# Antibody changes at the surface of a DUF4911 protein

The target was a DUF4911 domain-containing protein from a Nitrospinota bacterium.

Target sequence: MSLAHKPASTRAQRILLRCAPSVIADVHAIVEACDNVAVVRTLDPEQSVVEIIATPDTFADALGLAQSLERILGAEILHPRPGAASGN

Starting antibody Fv, numbered sequentially along each chain: VH: QVHLVQSGAEVKKPGASVKVSCKASGYTFTDYLIHWVRQAPGQRLEWMGWILVDFGRPRYSQKFQDRVTITRDTSASTAYMELSSLRSEDTAVYYCALRWNKKLPNGFDIWGQGTMVTVSS VL: DIVMTQSPDSLAVSLGERATINCKSSQNRYYNYYYKDRLAWYQQKPGQPPKLLFYWASTRASGVPDRFSGSGSGTDFTLTISSLQAEDVAVYYCHQDPFSHSTFGGGTKVEIK

In silico complex, binder last:
């Protein structure tokens, strides 16, 4: 899977989320409802992974949104892993 | 004991607005979406929209998006649905609902008791 | 948008006999590609909110009697009451609930003949 390449200091931050293929559209709908937090794209519907992309300024909100998706849809955050520094 | 308790019945004139409240208890209010669904007498259930409670961000059905506003107050554990420019066709029971059991991939397993809104001239 | 079509609109059945309710979805294959279809069934009695009976088309919700069964896949779904009881008099709704737009069927009223 590819990422957009940017200089490290301005690089977009990504969150990888595993979710059932049947709820991928719901992930998109929920992220879209939160204007100016993040964008979402499906990396591979067969692998059940979506990517949530935020700026350094919005990353904390985007991570909070991903954590909400775990509670609401039974999704699993793959990156950043639980217990990893959120400043990563 | 997850409960959704709604505000009482309302009678409104055409052109007015109505705001229905939905107070949640027995769970962490910010962990879930709240959906709004209405039912006119003898008619089908109609989905109106939802709110992502934690972020305060709603999504509306296309039918209602011009007239509905869904909000919440996290300190009161309460969601609100406001419908403006009321018409007689808006006479219905209004429900809040949620999917509380996150192991369910679909289905609303918790419903409020409903709020009857009557719009009459 | 998804259109959910139920049939019949109403159904009169003698106590102890079988009631069959059908639901057809206009949705494409997307919802049944990897998982069971995201179709729910509700029972609604007069003056009460809907009560969830089934999710994933055929998986029974807690507390729902064994005489109820859900079946079907793709676009065609069925709710069956094998032996109608007096307390089963209600309107039954099917429901497809993607968060982007949620849609209910028109309902099937079940009455005692």
């Amino acid at each position: 899977m590819s990422l957009a390449h940017k200089p490290a200091s301005t690089r977009a931050q990504r969150i990888l989320l595993r979710c059932a293929p049947s709820v991928i559209a719901d992930v998109h709908a929920i992220v879209e409802a939160c204007d100016n937090v993040a964008v979402v794209r499906t990396l591979d519907p067969e692998q059940s992974v979506v990517e949530i992309i935020a700026t350094p300024d919005t990353f904390a909100d985007a991570l909070g949104l991903a954590q909400s998706l775990e509670r609401i849809l039974g999704a699993e955050i793959l990156h950043p892993r639980p217990g990893a520094a959120s400043g990563n | 004991q997850v409960h959704l308790v709604q505000s009482g019945a309302e009678v409104k004139k055409p052109g007015a607005s109505v705001k229905v409240s939905c107070k949640a208890s027995g769970y962490t209010f910010t962990d879930y979406l709240i959906h709004w669904v209405r039912q006119a007498p003898g008619q089908r259930l109609e989905w109106m929209g939802w709110i992502l409670v934690d972020f305060g961000r709603p999504r509306y059905s296309q039918k209602f998006q011009d007239r509905v506003t869904i909000t919440r107050d996290t300190s009161a554990s309460t969601a609100y649905m406001e419908l403006s420019s009321l018409r007689s066709e808006d006479t219905a029971v209004y429900y809040c609902a949620l999917r509380w059991n996150k192991k369910l991939p679909n289905g609303f397993d918790i419903w409020g008791q409903g709020t009857m809104v009557t719009v009459s001239s | 948008d998804i259109v959910m079509t139920q049939s019949p609109d109403s159904l009169a059945v003698s106590l102890g006999e079988r009631a069959t309710i059908n639901c057809k979805s206009s949705q494409n294959r997307y919802y049944n590609y990897y998982y069971k279809d995201r179709l729910a069934w509700y029972q609604q009695k007069p003056g009460q909110p809907p009560k969830l009976l089934f999710y994933w088309a055929s998986t029974r919700a807690s507390g729902v009697p064994d005489r109820f069964s859900g079946s079907g896949s793709g676009t065609d779904f069925t709710l069956t009451i094998s032996s109608l009881q007096a307390e089963d008099v209600a309107v039954y709704y099917c429901h497809q609930d993607p968060f982007s737009h949620s849609t209910f069927g028109g309902g099937t009223k079940v009455e005692i003949k």

All structures and effects on binding described here are a prediction model's presumably reasonable guesses, and none was measured.

## The heavy chain around target Ile30 and Asp35

The first step combined heavy Leu52 to Asn, heavy Lys102 to Pro and light Tyr30 to Lys. Heavy Leu52 had rested against target Ile30 and heavy Lys102 against target Arg71, while light Tyr30 had no steady partner.

The variant was predicted to bind far worse, so the starting design remained the template, the best design so far. No reliable pose emerged. A polar Asn may have suited the greasy Ile30 poorly, but the three changes could not be judged separately.

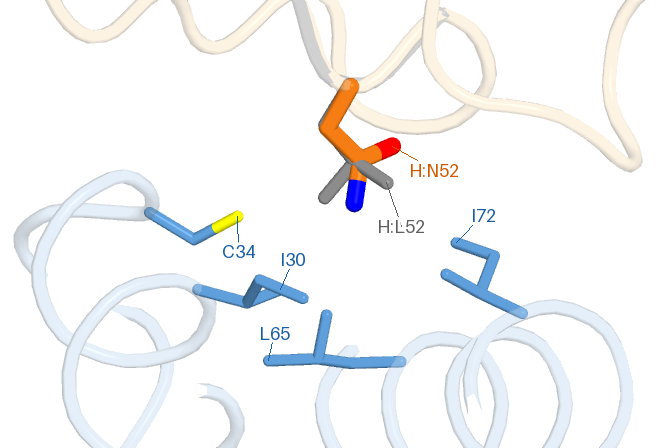
Heavy Leu52 to Asn is overlaid on the earlier pose, with the old side chain gray, the new one orange and target Ile30, Cys34, Leu65 and Ile72 blue. These views use one predicted model apiece and draw its polar contacts as dashes; a bond that most other predictions lack is treated as absent in the text.

Next came heavy Leu33 to Phe, Arg57 to Glu and Arg59 to Ser. Leu33 had contacted target Ile30 and Ile72. Arg57 had leaned on target Cys34 and hydrogen-bonded to the Asp35 backbone, and Arg59 had grazed target Ala29 and Glu32.

Predicted affinity fell sharply, and the antibody could not be placed with confidence. Losing two positive charges and adding a negative one near acidic target residues was a plausible cause, as was crowding by Phe.

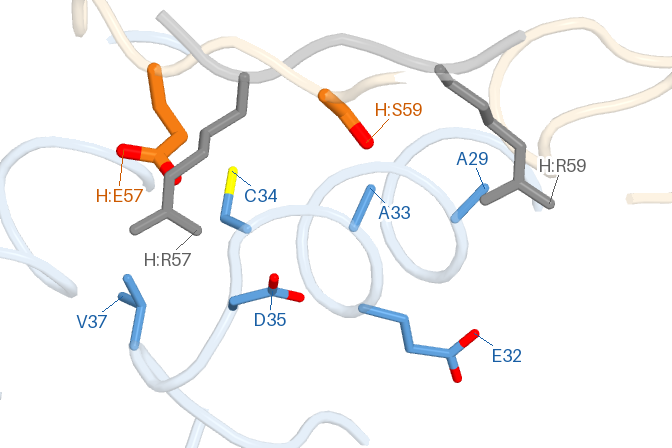
Heavy Arg57 to Glu and Arg59 to Ser appear near target Ala29, Glu32, Cys34 and Asp35.

Heavy Arg57 to Lys then replaced the partner of target Cys34 and Asp35 with another positive residue. The ranking hardly moved, and the template stayed. Lys still touched Cys34, but the backbone hydrogen bond disappeared, as did the contact between heavy Trp50 and target Ala29. That bond seemed dispensable, at least with the charge preserved.

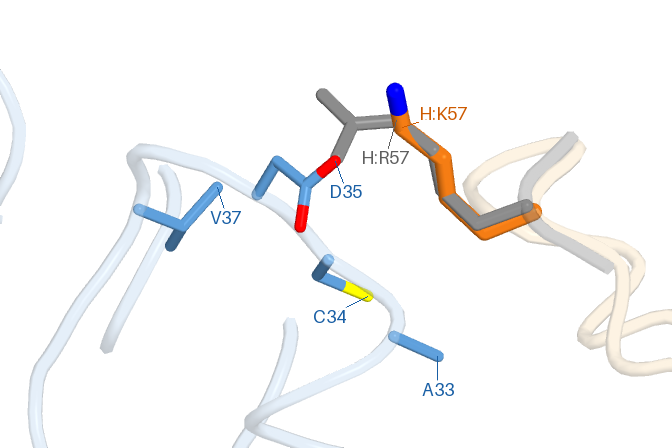
Heavy Arg57 to Lys is shown with target Ala33, Cys34, Asp35 and Val37.

Another step joined heavy Leu33 to Gln, heavy Arg57 to Asp and light Tyr30 to His. The Leu had covered target Ile30 and Ile72, the Arg had met target Cys34 and Asp35, and the Tyr had no lasting contact.

This design ranked far lower and gave no dependable pose. A polar group on the hydrophobic patch or an acid beside target Asp35 could have been responsible, though neither was tested alone.

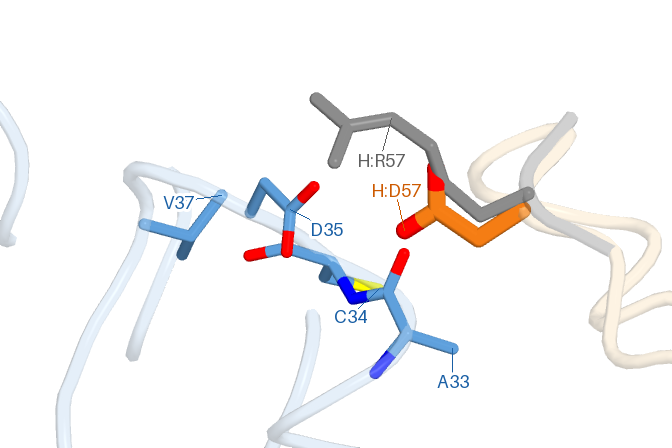
Heavy Arg57 to Asp is laid onto the earlier pose beside target Ala33, Cys34, Asp35 and Val37.

## Around target Asp26 and Arg71

Light Pro98 to His altered a CDR-L3 residue that only brushed target Asp26. Predicted binding was essentially unchanged, and Pro was retained. His made similarly faint contact, suggesting that neither side chain contributed much.

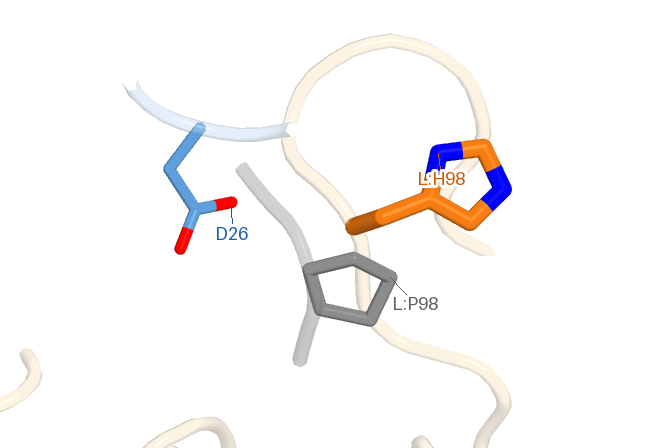
Light Pro98 to His is shown next to target Asp26.

In CDR-H1, heavy Asp31 to Val replaced a residue that lay against target Arg71 and formed a salt bridge with it. The change was predicted to impair binding severely, leaving no trustworthy pose. Val cannot pair with a positive charge, so the missing bridge was the likely reason.

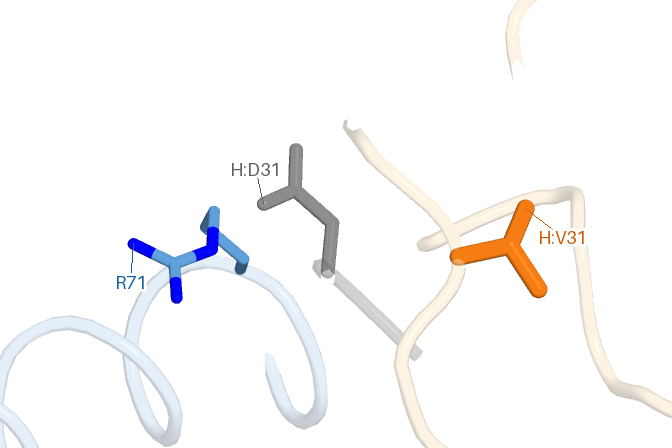
Heavy Asp31 to Val is superimposed on the earlier pose near target Arg71.

Light Arg38 to Val, in CDR-L1, exchanged a side chain that made a salt bridge with target Asp26 and a hydrogen bond to the target Ser22 backbone. Predicted affinity dropped steeply, and the pose became uncertain. A short, nonpolar side chain could supply neither interaction, which probably explained the loss.

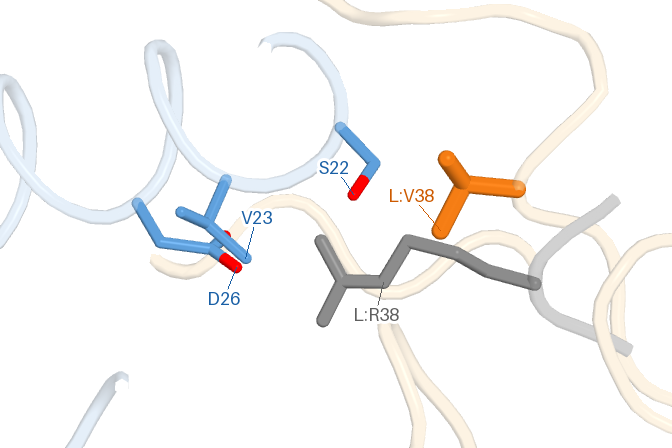
Light Arg38 to Val appears with target Ser22, Val23 and Asp26.

## Along CDR-H2

Still on the starting template, heavy Arg59 to Gln changed a residue at the fringe of target Ala29 and Glu32. The variant ranked about level and was not kept. Gln settled against target Ala33, while heavy Trp50 lost target Ala29. The positive charge here appeared optional.

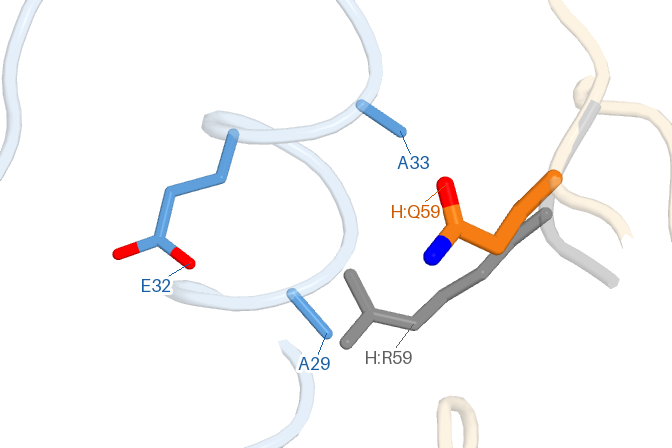
Heavy Arg59 to Gln is drawn beside target Ala29, Glu32 and Ala33.

Heavy Phe55 to Leu replaced a ring that lay across target Cys34, Asp61, Gly64 and Leu65. Predicted affinity held roughly steady, so Phe stayed. Leu touched target Gly64, Leu65 and Ser68, and heavy Leu52 gained target Ile72. Meanwhile heavy Trp50 lost target Ala29, and heavy Arg57 its hydrogen bond to target Asp35. These gains and losses may have cancelled.

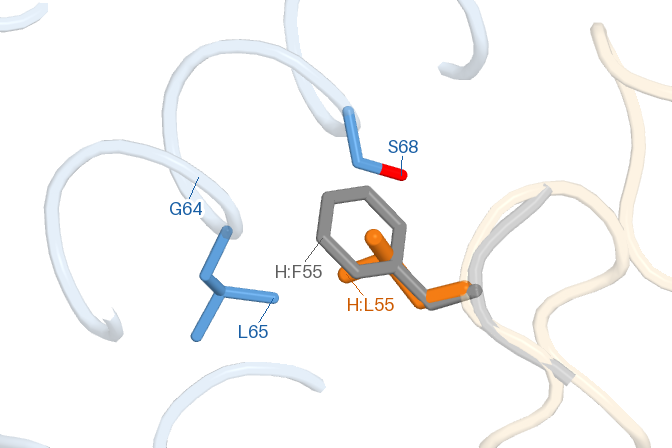
Heavy Phe55 to Leu is shown near target Gly64, Leu65 and Ser68, with the old binder laid onto the new pose.

## CDR-H3 and the neighborhood of target Arg71

Heavy Lys102 to Pro, part of the first step, was now made alone, replacing the Lys that rested on target Arg71. It was predicted to improve binding greatly, and this design became the template.

Pro only skimmed Arg71, so added contact did not explain the gain. The change may have relieved repulsion between two positive side chains or stiffened the loop in a useful shape. In the first step, the accompanying changes had apparently masked its benefit.

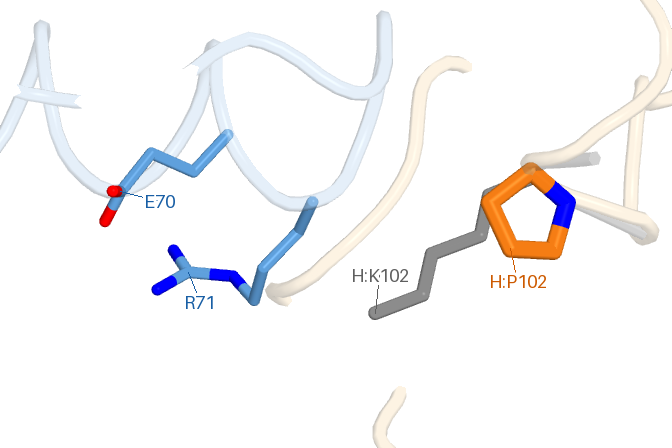
Heavy Lys102 to Pro appears beside target Glu70 and Arg71.

Further along the loop, heavy Pro105 to Gly changed a residue in slight contact with target Ser22 and Val23. The variant ranked far below the new template. Gly grazed target Ser22 and Asp26, and heavy Arg59 gained target Ala33, but heavy Phe55 lost target Cys34 and light Phe99 lost target Leu73. Glycine's flexibility may have loosened the loop and shifted the wider fit.

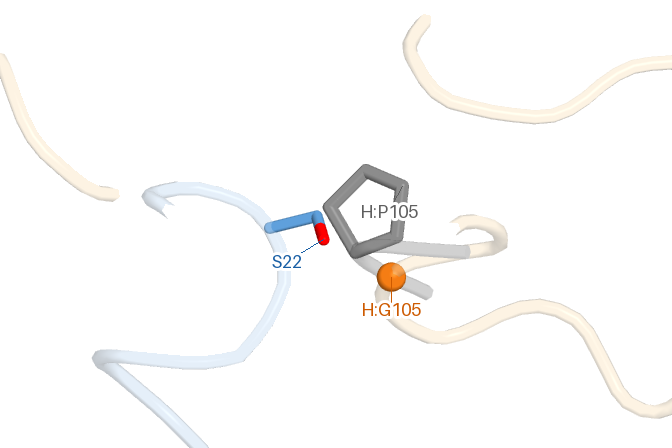
Heavy Pro105 to Gly is shown by target Ser22, with the old binder overlaid on the new pose.

Heavy Asp54 to Glu lengthened a CDR-H2 side chain that hydrogen-bonded to target Ser68 and formed a salt bridge with target Arg71. The result was predicted to bind much worse. Both interactions survived, so the contacts offered no explanation. Perhaps the extra carbon fitted only with strain.

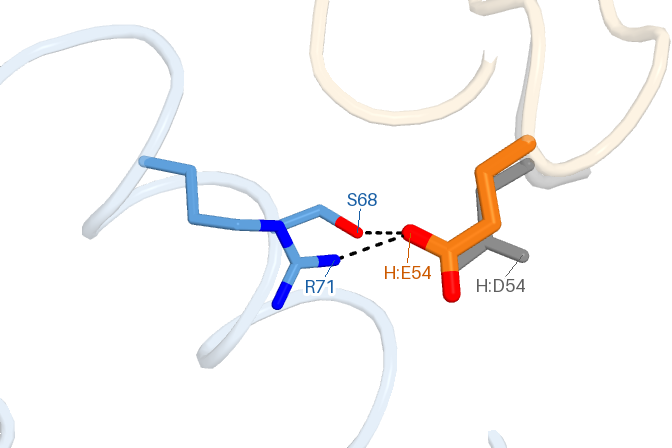
Heavy Asp54 to Glu is drawn with target Ser68 and Arg71.

## The hydrophobic surface of target Ile30, Ile72 and Leu73

One step brought together heavy Leu52 to Phe, light Ala57 to Val and light Phe99 to Leu. In this template, heavy Leu52 only brushed target Ile30, Cys34, Leu65 and Ile72, and light Ala57 had no steady contact. Light Phe99 lay against target Asp26, Ile72 and Leu73, with its backbone hydrogen-bonded to Asp26.

Predicted affinity rose, and all three changes entered the template. Heavy Phe52 nestled among target Ile30, Cys34, Leu65, Ser68 and Ile72. Light Leu99 kept the backbone bond and touched target Asp26 and Ile30, while light Val57 found no regular partner. The larger ring at heavy 52 plausibly filled a loose pocket, although its share of the gain was not isolated.

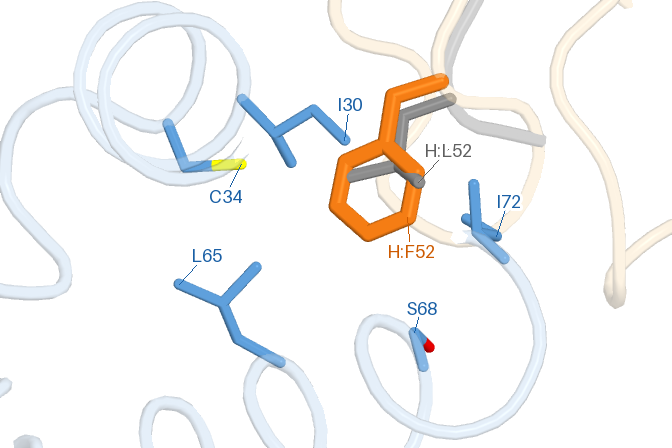
Heavy Leu52 to Phe is shown among target Ile30, Cys34, Leu65, Ser68 and Ile72.

Light Leu99 to Trp then enlarged the residue sitting on target Asp26 and Ile30. This ranked far lower, and Leu stayed. Trp kept both neighbors and reached target Leu73, but the backbone hydrogen bond to Asp26 vanished, and heavy Phe55 lost target Asp61. Since both Phe and Leu had allowed that bond, the bulkier Trp may have pushed the backbone out of reach.

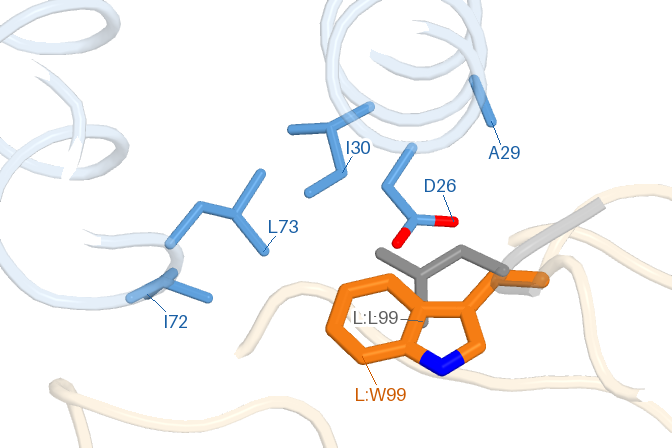
Light Leu99 to Trp appears with target Asp26, Ala29, Ile30, Ile72 and Leu73.

Heavy Pro105 to Ala revisited CDR-H3, where the Pro by now rested against target Val23 and Leu73. The variant was predicted to bind better and became the template.

Ala only grazed target Ser22, while heavy Lys103 picked up target Leu73. Heavy Phe55 lost target Asp61, and light Arg38 lost its hydrogen bond to the Ser22 backbone. The contacts alone did not account for the gain. Ala may have let the loop resettle without the floppiness of Gly, though the two were tried on different templates.

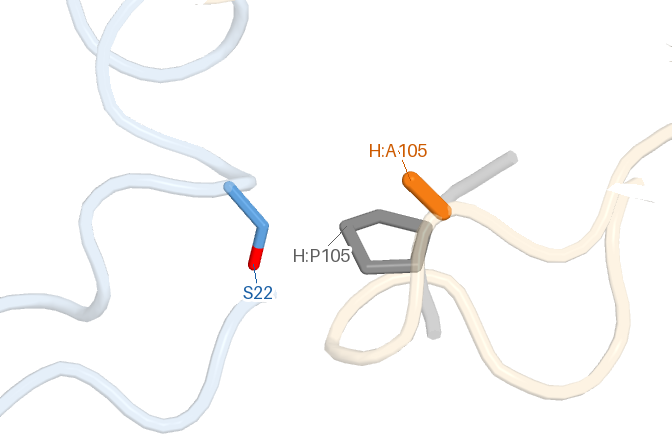
Heavy Pro105 to Ala is shown near target Ser22, with the old binder superimposed on the new pose.

## The whole interface

The best design carried heavy Leu52 to Phe, Lys102 to Pro and Pro105 to Ala, plus light Ala57 to Val and Phe99 to Leu. It ranked far above the start, with a confidently predicted interface.

Final sequence: VH: QVHLVQSGAEVKKPGASVKVSCKASGYTFTDYLIHWVRQAPGQRLEWMGWIFVDFGRPRYSQKFQDRVTITRDTSASTAYMELSSLRSEDTAVYYCALRWNPKLANGFDIWGQGTMVTVSS VL: DIVMTQSPDSLAVSLGERATINCKSSQNRYYNYYYKDRLAWYQQKPGQPPKLLFYWVSTRASGVPDRFSGSGSGTDFTLTISSLQAEDVAVYYCHQDPLSHSTFGGGTKVEIK

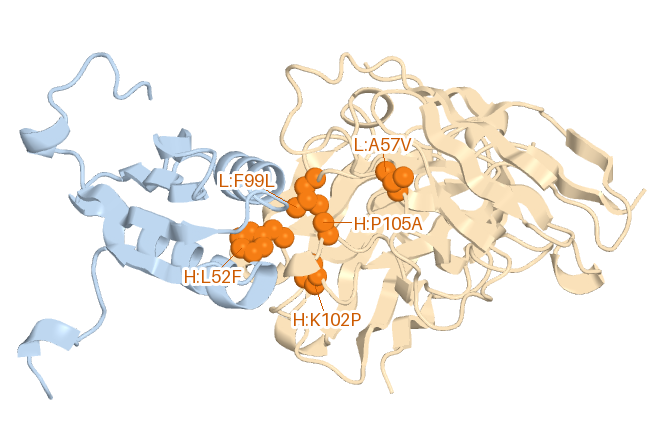
The final complex shows the target in pale blue, the antibody in pale orange and the side chains changed from the start as orange spheres.

The predictions favored a hydrophobic center flanked by charge pairs. Heavy Leu33, Trp50, Phe52 and Phe55, together with light Leu99, covered the target surface around Ile30, Ala33, Cys34, Leu65 and Ile72. On one side, the short acids heavy Asp31 and Asp54 paired with target Arg71. On the other, target Asp26 met the positive light Arg38 and the backbone of light Leu99. In CDR-H3, the preferred residues were Pro at heavy 102 and Ala at heavy 105, possibly for the loop shape they allowed.

Some positions were forgiving. Heavy Arg57 and Arg59 ended in salt bridges with target Asp35 and Glu32, yet Lys and Gln, respectively, had been tolerated on the starting design, as had Leu at heavy 55.

The predictions argued against nonpolar Val at heavy 31 or light 38, a longer acid at heavy 54, Gly at heavy 105 and the bulk of Trp at light 99. Polar residues at heavy 33 or 52 and acids at heavy 57 also looked unfavorable, though that evidence came only from combined changes.